User: The target is the chi subunit of DNA polymerase III from Oleispira, and the binder is a 75-residue minibinder.

Target sequence: MTDIDFYILSAQEPQQRLDFACRLVEKAYRSRCKVYVHFDSEIQAKTFDELLWSYRDNSFIPHGLVASDALEDNCPVHIGFGDQQPPHFDVLLNLATEIPSTFARHKRLLEIVIQQDAVLTSTRLHYKFYKERGYPINNIDMRISD

Starting binder: QPLSDEEIAALIDAIFDEALRRVRAAGAPLVEAFEEAFQLVKEIYGEEGLRSPAFRRFKERYKEELYRRRAAAAQ

Predicted complex (target, then binder):
């Protein structure tokens, strides 16, 4: 059954959410997990693809956008949106307002909450959805440690 | 006699050039070839090697090759 982690940040700005997402991707990659990162739109996915290349100068995290049929490069990190099919199911990092229909196939699902109304609204709906379906939820409250 | 920053960068470039040659000429898997090259730079030159301009060029070469292959596969 998918293990769900909610990272609850004190941050208020969307860029801070994306910066934290890069750190989670790097941590999962260093642990030899494959990561699928999910967004609402192609523009958002492309923006994160570029951010992940530059967020730490001395890092190398091989990644790319989800391709249609031809992705056989064993890339450990993929970034997608909408109804695209994830190429692997170790870790889902959900940064979309909707939960992807394939979410339950993943071993782990990560949600990131910041103190911005739109994100609070969508992530509260996600939390309710997982809780109503009986998924185990781990809340990692970063506000207390900060 | 320690190597200069330019000499170290040239050696790092050579490691990454070999990775790209293996991918393009010998058919090595892209991700594995570049992960091996990255590990080798870390082992020999440490975190300071990763601050070299050669490492920034390495990331650009990987990115270009990835999307070149995806464009070719879409044809």
């Amino acid at each position: 059954m998918t293990d769900i982690d909610f990272y609850i940040l004190s941050a208020q700005e969307p860029q801070q959410r994306l910066d934290f997402a890069c750190r989670l991707v790097e941590k999962a990659y260093r642990s030899r997990c494959k990561v699928y990162v999910h967004f609402d739109s192609e523009i958002q996915a492309k923006t994160f693809d570029e951010l992940l290349w530059s967020y730490r100068d001395n890092s190398f995290i091989p990644h790319g956008l989800v391709a249609s049929d031809a992705l056989e490069d064993n890339c450990p990190v993929h970034i997608g949106f909408g109804d695209q099919q994830p190429p692997h199911f170790d870790v889902l990092l959900n940064l979309a307002t909707e939960i992807p229909s394939t979410f339950a196939r993943h071993k782990r699902l990560l949600e990131i909450v910041i103190q911005q109304d739109a994100v609070l609204t969508s992530t509260r709906l996600h939390y309710k959805f997982y809780k109503e379906r009986g998924y185990p939820i781990n809340n990692i409250d970063m506000r207390i440690s900060d | 006699q320690p190597l200069s920053d330019e000499e170290i960068a040239a050696l790092i470039d050579a490691i990454f050039d070999e990775a790209l040659r293996r991918v393009r000429a010998a058919g090595a898997p892209l991700v594995e070839a570049f992960e091996e090259a990255f590990q080798l730079v870390k082992e020999i030159y440490g975190e300071e090697g990763l601050r070299s301009p050669a490492f920034r060029r390495f990331k650009e070469r990987y990115k270009e090759e990835l999307y070149r292959r995806r464009a070719a596969a879409a044809q």

What is the site like?

Advisor: It is mostly loop, spread between the target's Arg56 and Pro76, with Tyr29, Asp49, Glu50 and Trp53 contributed by helices. It offers exposed rings, acidic side chains and backbone groups available for hydrogen bonding. All structures and binding effects here are inferred by computation, not measured.

User: Each round modifies the current lead, initially the starting binder. What does tyrosine in place of Phe38 do?

Advisor: It is predicted to impair binding. Either ring lies against the target's Phe60, and the added hydroxyl finds no partner here. The binder's Arg70 also loses touch with the target's Gly64, but the contacts offer no clear explanation.

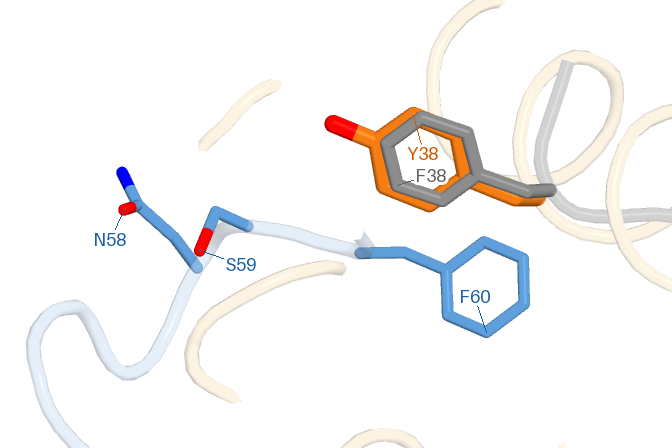
Tyrosine in place of Phe38 near the target's Asn58, Ser59 and Phe60, with the old side chain gray, the new one orange and target residues blue. These views use one predicted model apiece and draw its polar contacts as dashes; the discussion ignores those that don't recur across predictions.

User: What about methionine in place of Phe55, together with leucine in place of Lys59?

Advisor: The pair is predicted to impair binding severely. Phe55 covers the target's loop from Asp57 to Phe60, whereas methionine makes no lasting contact. Lys59 hydrogen-bonds to the backbone of the target's Trp53, Arg56, Asp57 and Ser59; leucine cannot, and just leans on Phe60. Either loss could be responsible.

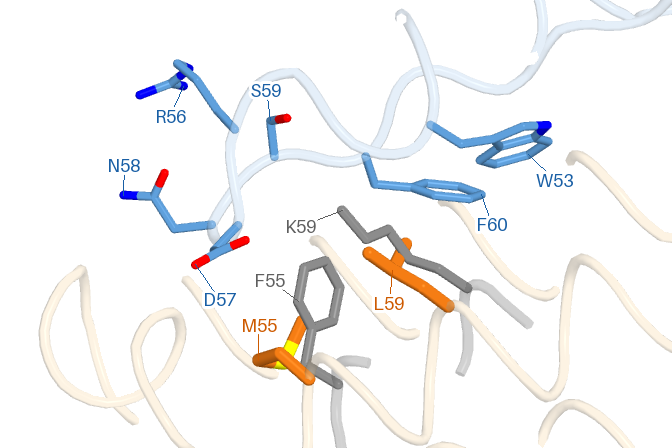
Methionine in place of Phe55 and leucine in place of Lys59, with the target's Trp53 and Arg56 through Phe60.

User: And isoleucine in place of Phe38, with valine in place of Tyr67?

Advisor: Together they are predicted to impair binding greatly. Isoleucine still meets the target's Phe60, but the short, nonpolar valine gives up Tyr67's hydrogen bonds to the target's Asp49 and Leu65 backbone. The bond from the binder's Glu47 to the target's Asn58 also goes. Neither change can be blamed separately.

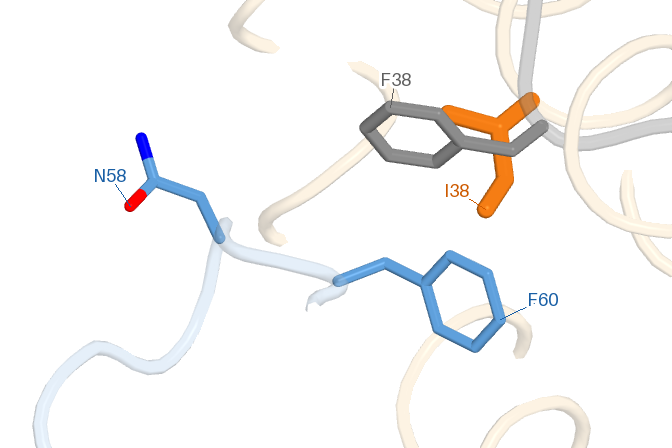
Isoleucine in place of Phe38, beside the target's Asn58 and Phe60.

User: How does methionine in place of Glu35 fare?

Advisor: This change is predicted to impair binding sharply. Glu35 hydrogen-bonds to the target's Tyr29 and rests against Pro62. Methionine keeps Pro62 and adds Phe60, but loses the bond, which suggests that nonpolar contact is a poor substitute for a carboxylate facing Tyr29's hydroxyl.

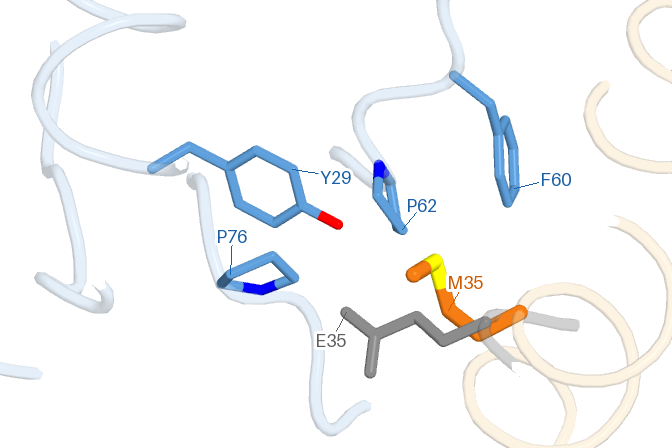
Methionine in place of Glu35, among the target's Tyr29, Phe60, Pro62 and Pro76.

User: What happens with phenylalanine in place of Glu35?

Advisor: It too is predicted to impair binding by a wide margin. The ring reaches the target's Phe60 but gives up both Tyr29 and Pro62. The missing hydrogen bond is again a plausible cause.

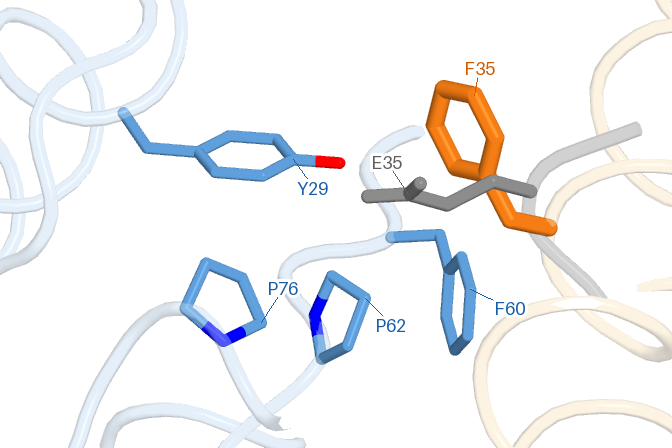
Phenylalanine in place of Glu35, with the target's Tyr29, Phe60, Pro62 and Pro76.

User: How about phenylalanine in place of Leu66?

Advisor: That is predicted to improve binding, and it gives a new lead. Leucine only grazes the target's His63, Gly64 and Asp73, while phenylalanine settles against Gly64, Asp73 and Cys75. Glycine leaves its backbone exposed, and a broad, flat ring probably covers that surface better, even though the binder's Arg70 loses its own contact with Gly64.

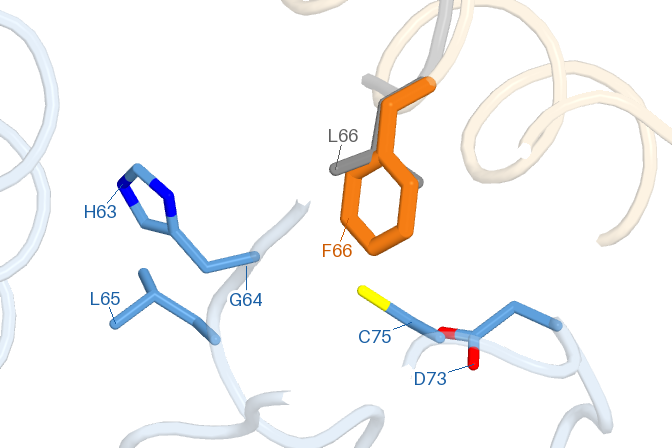
Phenylalanine in place of Leu66, near the target's His63, Gly64, Leu65, Asp73 and Cys75.

User: What follows from arginine in place of Ile44?

Advisor: The change is predicted to improve binding, so Arg44 joins Phe66 in the current lead. Neither isoleucine nor arginine at this spot in the binder's second helix holds any contact with the target, so the interface does not explain the gain.

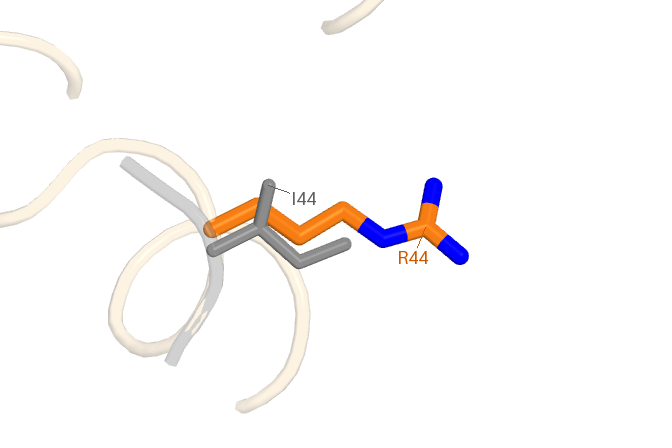
Arginine in place of Ile44, with no target residue near enough to draw.

User: And tyrosine in place of Glu35?

Advisor: Tyrosine is predicted to impair binding. It only brushes the target's Tyr29 and Phe60 and, despite its hydroxyl, does not reproduce glutamate's bond to Tyr29. Being capable of hydrogen bonding seems insufficient without the right shape.

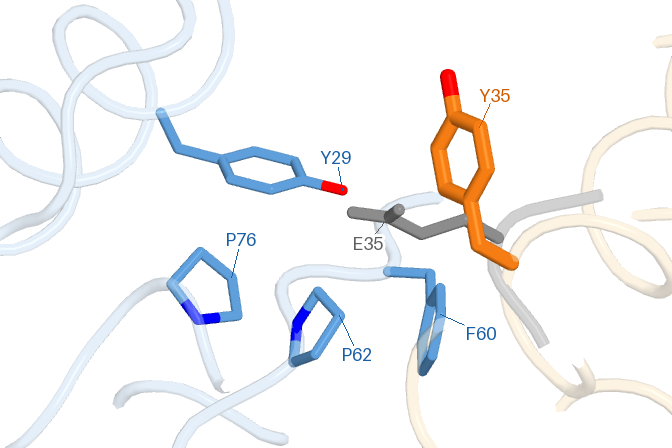
Tyrosine in place of Glu35, with the target's Tyr29, Phe60, Pro62 and Pro76.

User: What does histidine in place of Phe66 do?

Advisor: It is predicted to impair binding. The smaller, polar ring leaves the target's Gly64, Asp73 and Cys75 to touch Trp53 and hydrogen-bond to the His63 backbone. That bond apparently does not repay the surface left uncovered.

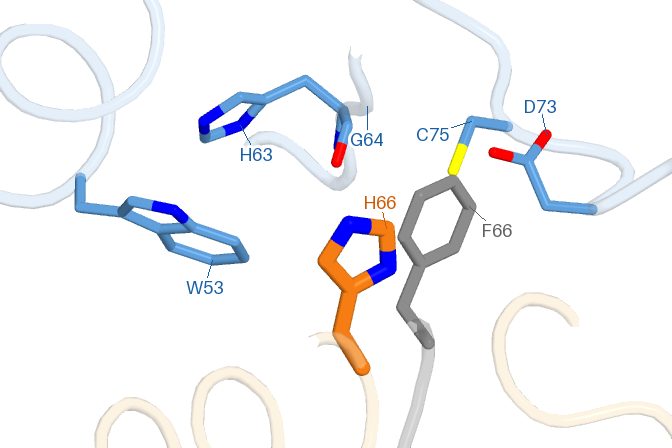
Histidine in place of Phe66, among the target's Trp53, His63, Gly64, Asp73 and Cys75.

User: What about tyrosine in place of Phe38, combined with glutamine in place of Phe66?

Advisor: This combination is predicted to impair binding. Tyr38 keeps the target's Phe60 and now bonds to the Asn58 backbone. Glutamine trades Phe66's contacts for the target's Glu72 and a bond to the His63 backbone. Elsewhere, the binder's Glu32 gains a bond to the target's Asn74, but its Tyr67 lets go of Asp49 and Leu65. The losses may outweigh the gains, though the two changes cannot be separated.

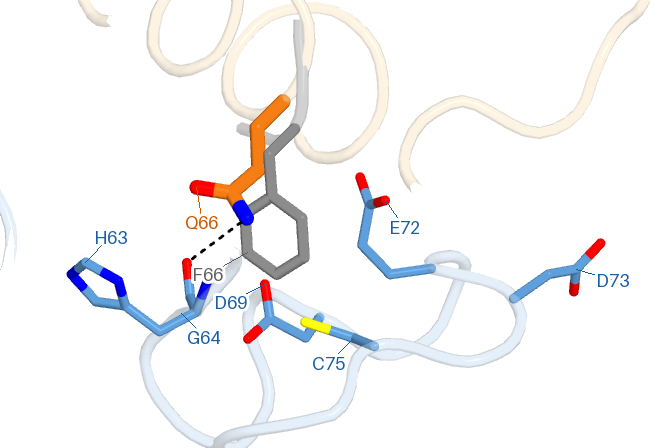
Glutamine in place of Phe66, with the target's His63, Gly64, Asp69, Glu72, Asp73 and Cys75.

User: And proline in place of Leu50?

Advisor: Proline is predicted to impair binding badly. Leu50, in the binder's third helix, rests against the target's Asn58, whereas proline merely skims Asp57. The binder's Glu47 and Glu35 also lose their bonds to the target's Asn58 and Tyr29. Proline lacks a backbone amide hydrogen and may distort the helix, which could account for the wider damage.

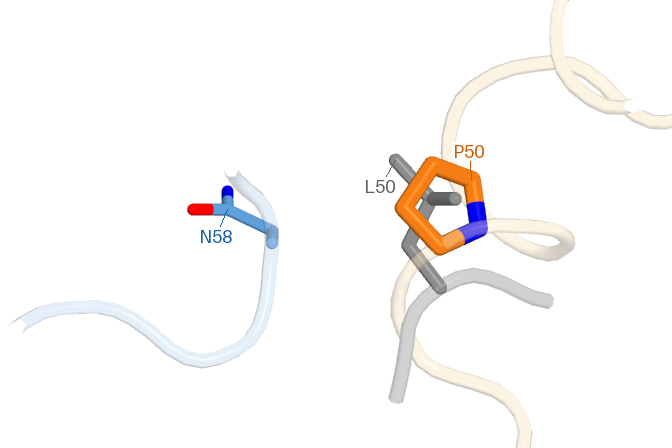
Proline in place of Leu50, next to the target's Asn58.

User: How does arginine in place of Lys59 compare?

Advisor: Although conservative, it is predicted to impair binding. Arginine keeps the bonds to the backbone of the target's Trp53, Arg56, Asp57 and Ser59, and adds contact with Asp57, so no lost contact explains the result. Lysine's compact ammonium group may fit that cluster of carbonyls better than a wide, flat guanidinium.

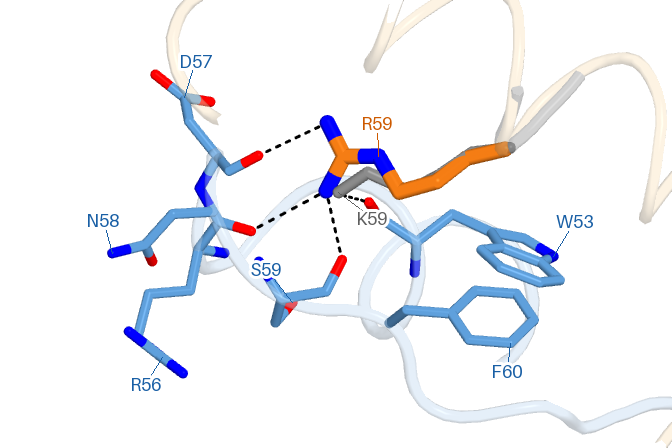
Arginine in place of Lys59, with the target's Trp53 and Arg56 through Phe60.

User: And phenylalanine in place of Lys59?

Advisor: That change is predicted to impair binding heavily. The ring touches the target's Trp53, Ser59 and Phe60 but cannot donate hydrogen bonds. The binder's Arg56 picks up a bond to the target's Trp53 backbone, seemingly too little to replace lysine's network.

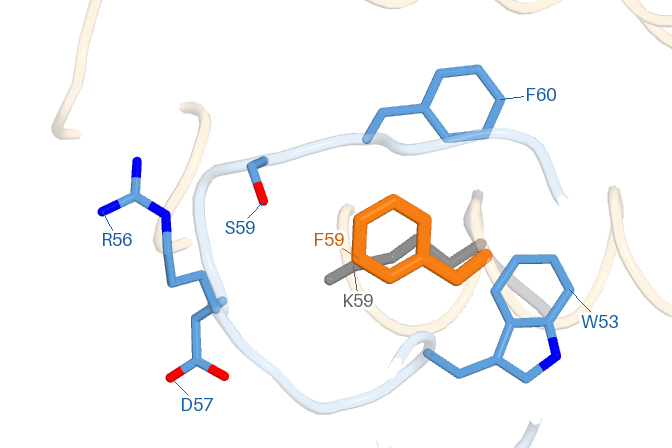
Phenylalanine in place of Lys59, among the target's Trp53, Arg56, Asp57, Ser59 and Phe60.

User: What about tyrosine in place of Phe38, along with leucine in place of Tyr45?

Advisor: The pair is predicted to improve binding, and both enter the current lead. Tyr38 stays against the target's Phe60 and bonds to the Asn58 backbone, while the binder's Lys59 gains contact with Phe60. Position 45 does not engage the target before or after. The new bond may help, but Tyr38 alone fares worse in the starting binder, and Leu45 is never tested alone, so neither earns sole credit.

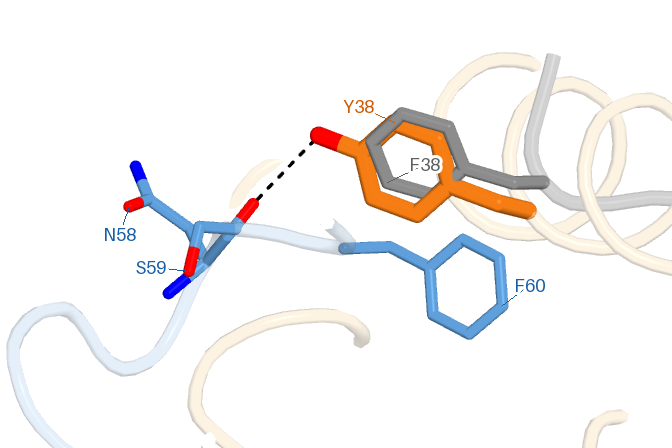
Tyrosine in place of Phe38, beside the target's Asn58, Ser59 and Phe60.

User: What does arginine in place of Phe66 do?

Advisor: It is predicted to impair binding drastically. Arginine forms salt bridges with the target's Asp49 and Asp69, touches Trp53 and bonds to the His63 backbone, but abandons Gly64, Asp73 and Cys75. The binder's Lys59 also stops resting against Trp53. Exposed salt bridges compete with water and may be worth less than phenylalanine's close fit.

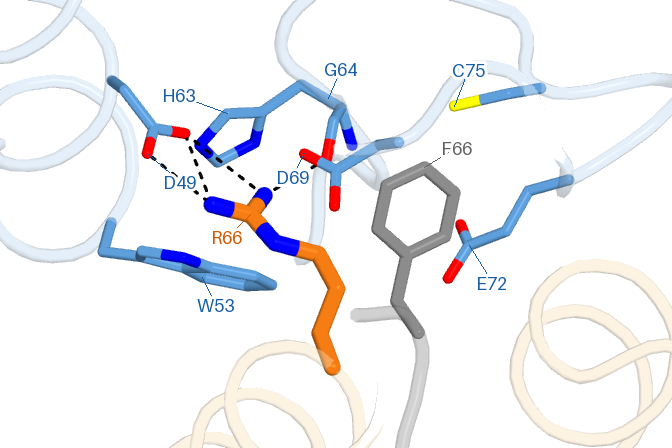
Arginine in place of Phe66, with the target's Asp49, Trp53, His63, Gly64, Asp69, Glu72 and Cys75.

User: How about isoleucine in place of Leu50, with tyrosine in place of Phe66?

Advisor: These changes are predicted to impair binding considerably, and the binder shifts on the target. Isoleucine meets the target's Asp57 instead of Asn58, and Tyr66 leaves phenylalanine's patch for Trp53, Pro62 and the His63 backbone. The binder's Glu35 exchanges the target's Tyr29 for a salt bridge with Arg30, and its Tyr38 loses the Asn58 backbone bond. Either change could drive the shift.

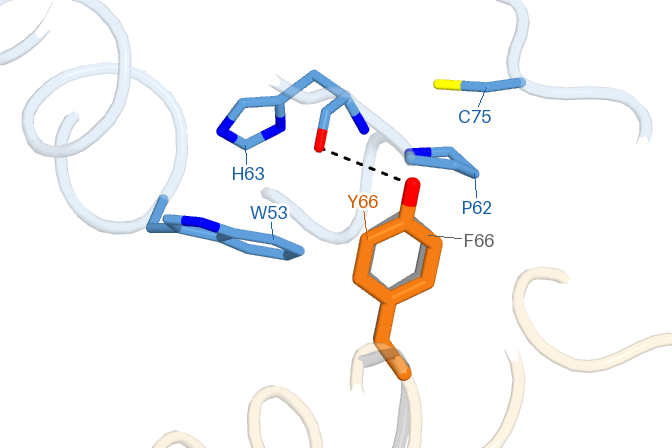
Tyrosine in place of Phe66, with the old binder overlaid on the new pose, near the target's Trp53, Pro62, His63 and Cys75.

User: And isoleucine in place of Tyr62?

Advisor: Isoleucine is predicted to impair binding. Tyr62 spans the target's Trp53, Phe60 and Pro62, and isoleucine no longer reaches Pro62. The binder shifts, and its Phe58 parts from the target's Phe60. A large ring probably bridges this surface better than a short, branched chain.

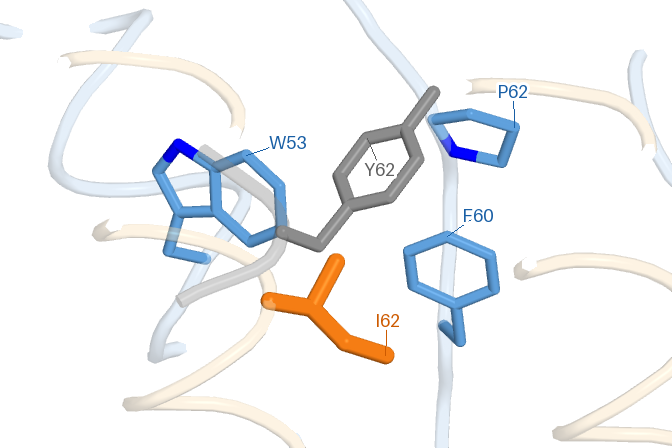
Isoleucine in place of Tyr62, with the target's Trp53, Phe60 and Pro62.

User: Which design is best overall?

Advisor: It is the lead carrying Tyr38, Arg44, Leu45 and Phe66. Together, these are predicted to improve binding greatly over the start, and the interface is modelled with confidence.

Final binder: QPLSDEEIAALIDAIFDEALRRVRAAGAPLVEAFEEAYQLVKERLGEEGLRSPAFRRFKERYKEEFYRRRAAAAQ

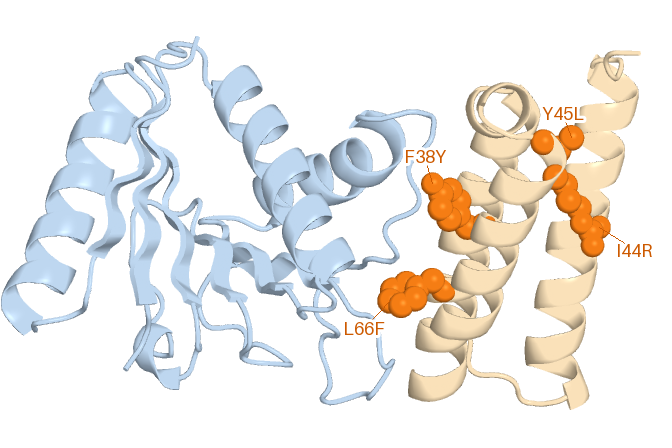
The whole final complex, with the target pale blue, the binder pale orange and side chains that differ from the start as orange spheres.

User: So what does this target want from a binder?

Advisor: The predictions favor a largely aromatic core with precisely placed polar groups. The binder's Phe34, Tyr38, Phe58 and Tyr62 gather around the target's Phe60, with Tyr62 also reaching Trp53 and Pro62. Position 66 does best with phenylalanine over the target's Gly64, Asp73 and Cys75, and position 50 with leucine against Asn58.

Among polar contacts, they favor lysine at 59 for the target's loop backbone and glutamate at 35 for Tyr29. The binder's Glu47, Lys63 and Tyr67 pair with the target's Asn58, Glu50 and Asp49, respectively, though none is tested alone. Arg44 and Leu45 belong to the best design without any contact to explain their role.

The predictions disfavor nonpolar or aromatic replacements at 35 and 59, even arginine at 59, proline at 50 and isoleucine at 62. They also disfavor polar side chains at 66: every one tried bonds to the target's His63 backbone and gives up the patch that phenylalanine covers.